# An antibody Fv against a class GN sortase

The target was a class GN sortase from Gammaproteobacteria, or possibly one domain of it: MLINETDGVSDLQQGRAGVWLKYLGLALLLVGTSLWMKGSYIYLKAELGQYLINRAWQQSLVSGSQYKPWFWADTWPLARMEIPSQGITQIVLAGDSGQALAFGPGHTSVSAQPGADGVVVISGHRDTHFRFLQYLALDDTIIVQNWEGQHTVYRVSGMQVVNEDVLIAPNNNVRNLMLVTCWPFNSSGANSKHRFIVHAQAIDKSL

The starting binder was an antibody Fv: VH: EVTLKESGPALVKPTQTLTLTCTFSGFSEDPENMSFGWIRQPPGKALEWLANIIFSYLLVYNPSLKNRLTISKDTSKNQVVLTMTNMDPVDTATYYCARLDRGVLDVWGQGTMVTVSS VL: DIQMTQSPSSLSASVGDRVTITCLASEDISNNLAWYQQKPGKAPKLLIYAASTLQSGVPSRFSGSGSGTDYTLTISSLQPEDFATYYCQQYAYEPWTFGGGTKVEIK

The site combined target strands bearing Gln160, Asn176, His199 and Gln201 with a loop spanning Val166 to Val174. CDR-H2 of the antibody paired with that loop's backbone, while CDR-H1, CDR-H3 and CDR-L3 made further contacts.

Antibody residues are marked HC (heavy chain) or LC (light chain), and unmarked residues belong to the target. Numbering is sequential along each chain. All structures and binding effects here were predicted by computation, and none was measured. Each design was made from the parent sequence, meaning the best so far, and its mutations were kept only where stated.

## CDR-H1 and CDR-H2 against the strands and loop

HC E32T left predicted binding essentially unchanged. HC Glu32 had hydrogen-bonded to Asn171 and rested against Asn173, whereas the shorter threonine only grazed Asn173 and Val174. New contacts elsewhere, including a backbone hydrogen bond from HC Ser56 to Asn171, may have offset the loss.

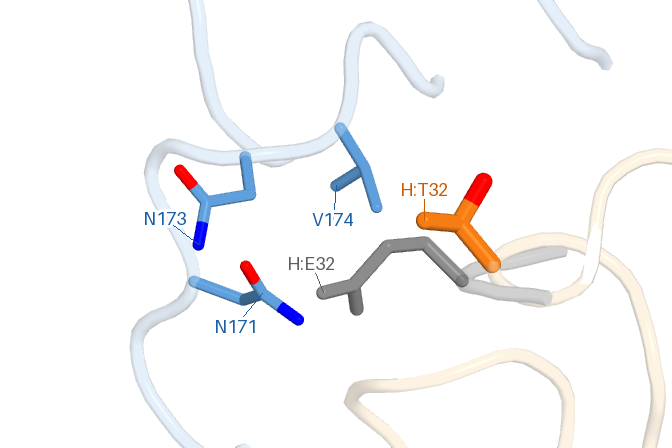
HC E32T near Asn171, Asn173 and Val174, with the old side chain gray, the new one orange and target residues blue. Here and below, any dashes link polar atoms that lie close in one sampled model; the text follows the consensus of the predictions, so the two can differ.

With HC L58Y, computed binding went down sharply. The leucine had lain against Val166, and the tyrosine design could not be placed reliably on the target. A large, rigid ring may have been too much for the available space.

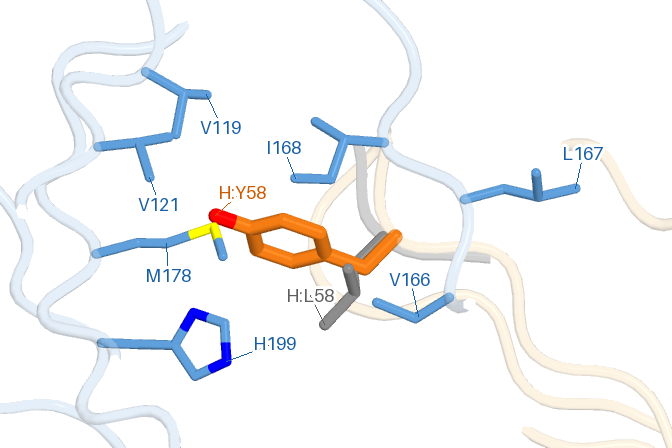
HC L58Y laid onto the parent's pose, near Val166, Ile168 and His199.

HC Y57W was expected to reduce affinity. HC Tyr57 had nestled among Val119, Val174, Asn176 and Met178, hydrogen-bonded to Asn176 and His199, and paired its backbone with that of Ala169. No dependable complex emerged, but tryptophan's extra bulk and missing hydroxyl plausibly suited this partly polar pocket poorly.

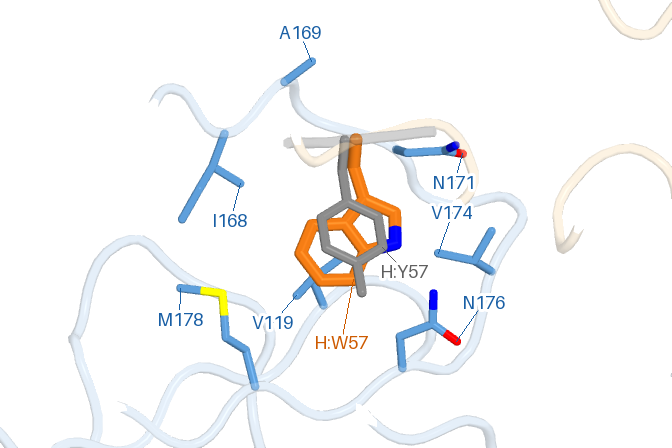
HC Y57W among Val119, Val174, Asn176 and Met178.

HC L58N was computed to be roughly neutral. Asparagine gave up the Val166 contact but hydrogen-bonded to Gln160, His199 and the backbone of Leu167, while HC Ile54 lost its contact with Gln160. Polar bonds apparently substituted for nonpolar packing.

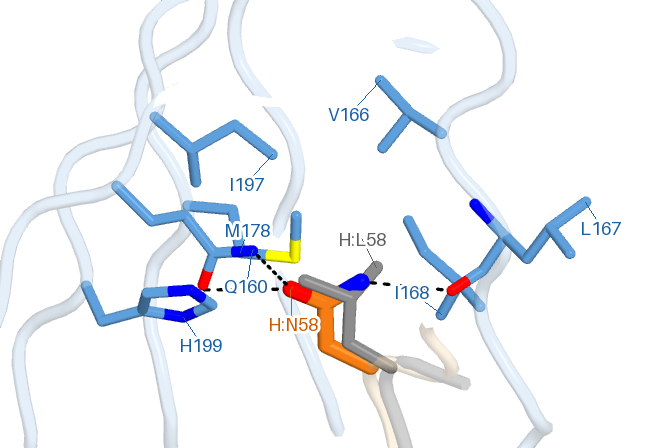
HC L58N with Gln160, Val166, Leu167 and His199.

Predicted binding was reduced by HC F55T. The phenylalanine ring had leaned on His199, a contact that a small, branched threonine would probably struggle to make. The new binding geometry remained uncertain.

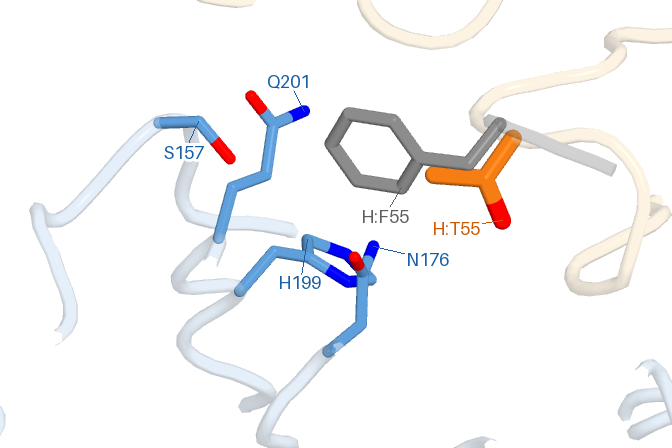
HC F55T near Ser157, Asn176 and His199.

## CDR-H2 and the surrounding antibody loops

Together, HC S56I and LC Y93H were computed to be unfavorable. HC Ser56 had only brushed Asn171, while LC Tyr93 had sat against Trp183 and His194. Added bulk at the first position or a smaller, more polar ring at the second could have been responsible, but the mutations were not separated and no reliable structure resulted.

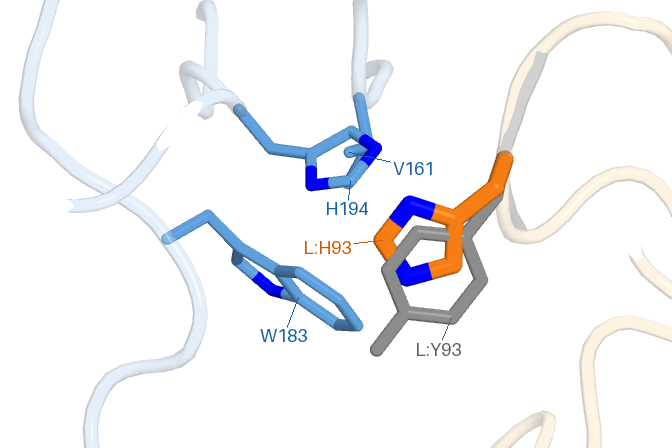
LC Y93H laid onto the parent's pose, beside Val161, Trp183 and His194.

HC L58S made little difference to predicted binding. Serine exchanged the Val166 contact for a hydrogen bond to Gln160, and nearby contacts were both gained and lost. As with asparagine, a compact polar residue seemed acceptable here.

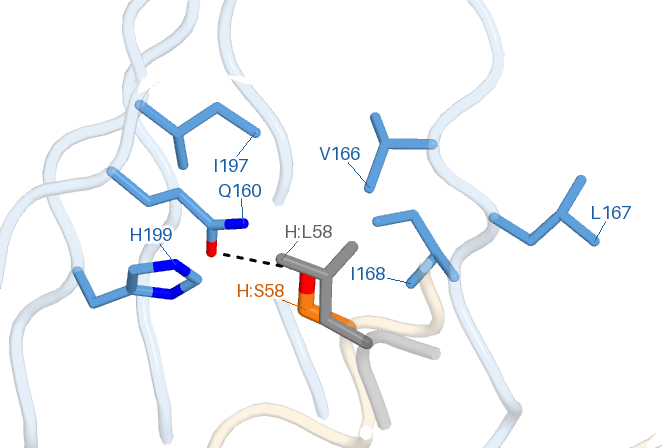
HC L58S beside Gln160, Val166 and His199.

Computed binding went down when HC Y57T was combined with HC L59Y. Both original residues had paired with the target backbone, at Ala169 and Leu167 respectively. Threonine probably left the tyrosine pocket underfilled, although the complex was poorly defined and the new ring at HC position 59 may also have contributed.

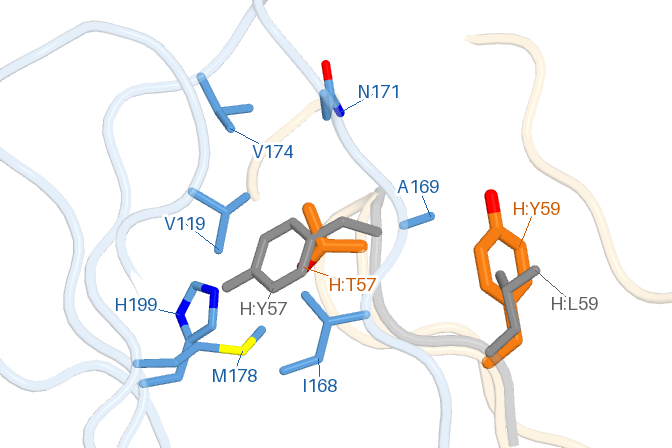
HC Y57T and HC L59Y near Val119, Ala169 and Met178.

The pair HC E32T and HC Y61D was expected to reduce affinity. No clear binding arrangement was found. Because HC E32T alone had been neutral, suspicion fell on HC Y61D, which replaced a ring lying against nonpolar Leu167 with a short, charged side chain.

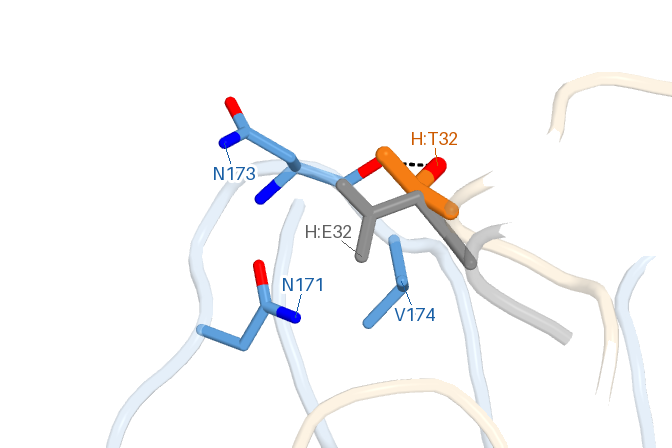
HC E32T beside Asn171, Asn173 and Val174.

HC L58G with HC V60W reduced predicted binding. HC Leu58 had contacted Val166, and HC Val60 had lightly touched Val162 and Val166. Glycine may have loosened the backbone, or tryptophan may have crowded the valines; the model was too uncertain to distinguish these explanations.

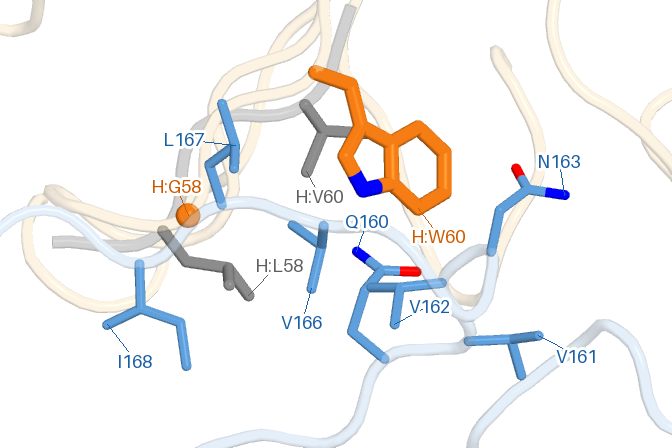
HC L58G and HC V60W near Val162, Val166 and Leu167.

## Around Asn176 and Gln201

HC N33F was computed to be unfavorable. HC Asn33 had rested against Gln201. The phenylalanine design had no trustworthy placement, but a bulky ring unable to match the hydrogen bonding of an amide was plausibly a poor partner for that residue.

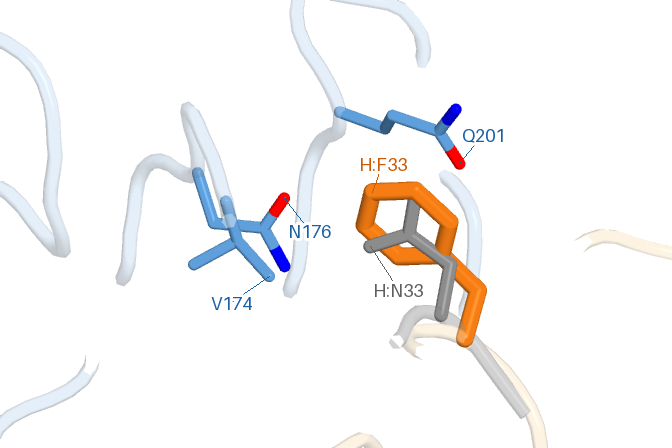
HC N33F near Val174, Asn176 and Gln201.

With HC Y57N, computed binding went down, and the bound arrangement was unresolved. Asparagine could offer hydrogen bonds but lacked the ring that had met Val119, Val174 and Met178. Taken with the tryptophan result, this suggested that the pocket favored tyrosine's particular combination of shape and hydroxyl.

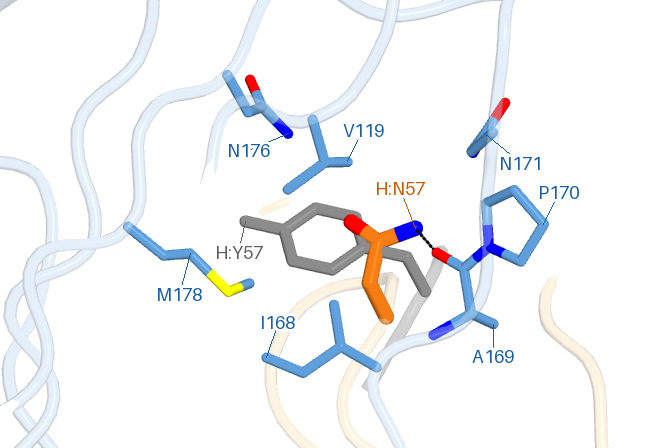
HC Y57N with Val119, Asn176 and Met178.

HC N33Q greatly improved predicted binding, and this design became the parent sequence. Glutamine kept the packing against Gln201 and added hydrogen bonds to both Asn176 and Gln201. Its extra methylene probably brought the amide within reach of these partners. Elsewhere, HC Leu58 gained contact with Ile197, HC Leu59 with Ala169, and LC Tyr93 with Val161.

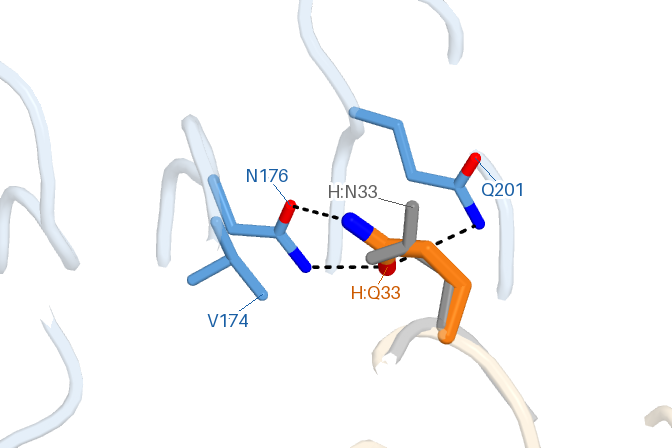
HC N33Q beside Val174, Asn176 and Gln201.

## Along the target from Ser157 to Asn163

LC Y93I and LC E94T together were expected to enhance affinity, and both joined HC N33Q in the parent sequence. Isoleucine retained the tyrosine's contacts with Val161, Trp183 and His194. Threonine, like the glutamate, touched Val162 and hydrogen-bonded to Asn163, but it added backbone pairing with Val161 and a backbone hydrogen bond to His194.

The heavy chain's contacts shifted too: HC Val60 met Val166, and HC Tyr61 and HC Pro63 met Asn163, while some packing against Leu167 and Ala169 was lost. Closer pairing with the strand may explain the gain, but neither mutation was tested alone.

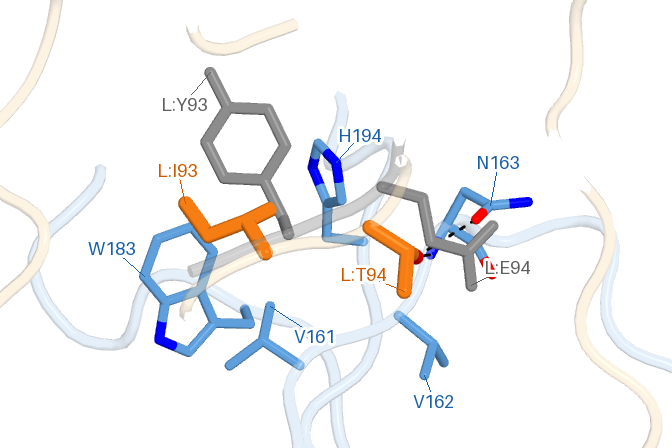
LC Y93I and LC E94T with Val161, Val162, Asn163, Trp183 and His194.

Computed binding went up with HC G103N, which was also carried forward. This CDR-H3 glycine had made no consistent target contact, whereas asparagine hydrogen-bonded to Gln160 and the backbone of Met159. The added amide apparently outweighed the loss of a backbone hydrogen bond between HC Tyr61 and Asn163.

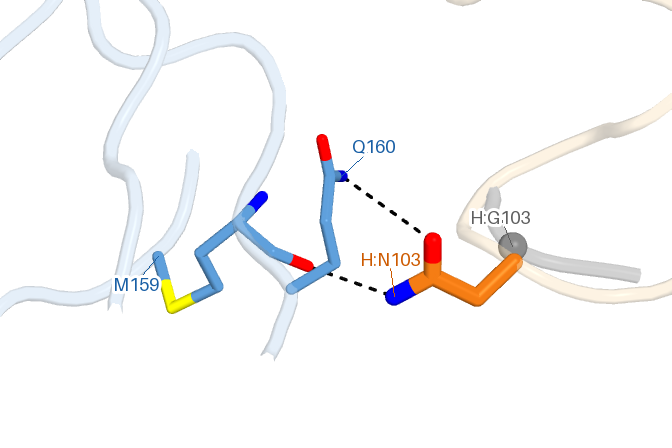
HC G103N beside Met159 and Gln160.

HC F55T, made in this updated parent sequence, reduced predicted binding and was not kept. Phenylalanine had covered Ser157 and His199, but threonine only skimmed Asn176. A new hydrogen bond from HC Ser56 to Asn171 seemingly failed to compensate. The same outcome in two backgrounds suggested that the ring's broad surface mattered.

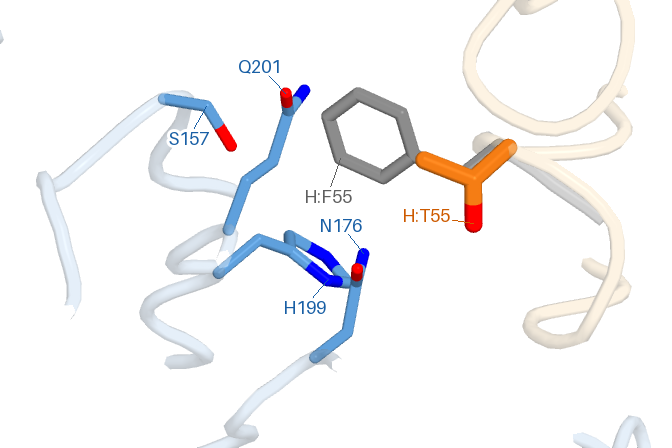
HC F55T with Ser157, Asn176, His199 and Gln201.

## The whole interface

The best design carried HC N33Q, HC G103N, LC Y93I and LC E94T. Its interface was modelled with confidence, and its predicted binding was greatly improved over the start.

Its sequence was: VH: EVTLKESGPALVKPTQTLTLTCTFSGFSEDPEQMSFGWIRQPPGKALEWLANIIFSYLLVYNPSLKNRLTISKDTSKNQVVLTMTNMDPVDTATYYCARLDRNVLDVWGQGTMVTVSS VL: DIQMTQSPSSLSASVGDRVTITCLASEDISNNLAWYQQKPGKAPKLLIYAASTLQSGVPSRFSGSGSGTDYTLTISSLQPEDFATYYCQQYAITPWTFGGGTKVEIK

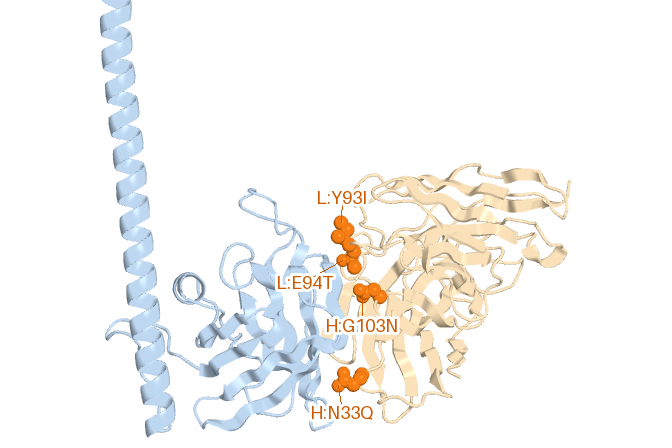
The final complex, with the target pale blue, the binder pale orange and side chains that differ from the start as orange spheres.

The predictions favored a CDR-H2 that paired with the backbone of Leu167 and Ala169, with tyrosine at HC position 57 in the partly polar pocket and phenylalanine at HC position 55 against His199. Around this core, they favored amides that reached polar partners: glutamine at HC position 33 for Asn176 and Gln201, and asparagine at HC position 103 for Gln160 and the Met159 backbone. LC Ile93 and LC Thr94 were favored as a pair, supplying nonpolar packing and backbone pairing at Val161.

HC position 32 accepted glutamate or threonine, and HC position 58 accepted leucine, asparagine or serine. The predictions argued against a bulky ring at HC positions 33 and 58, against shrinking HC Phe55, and against replacing HC Tyr57 with either a larger or a smaller side chain.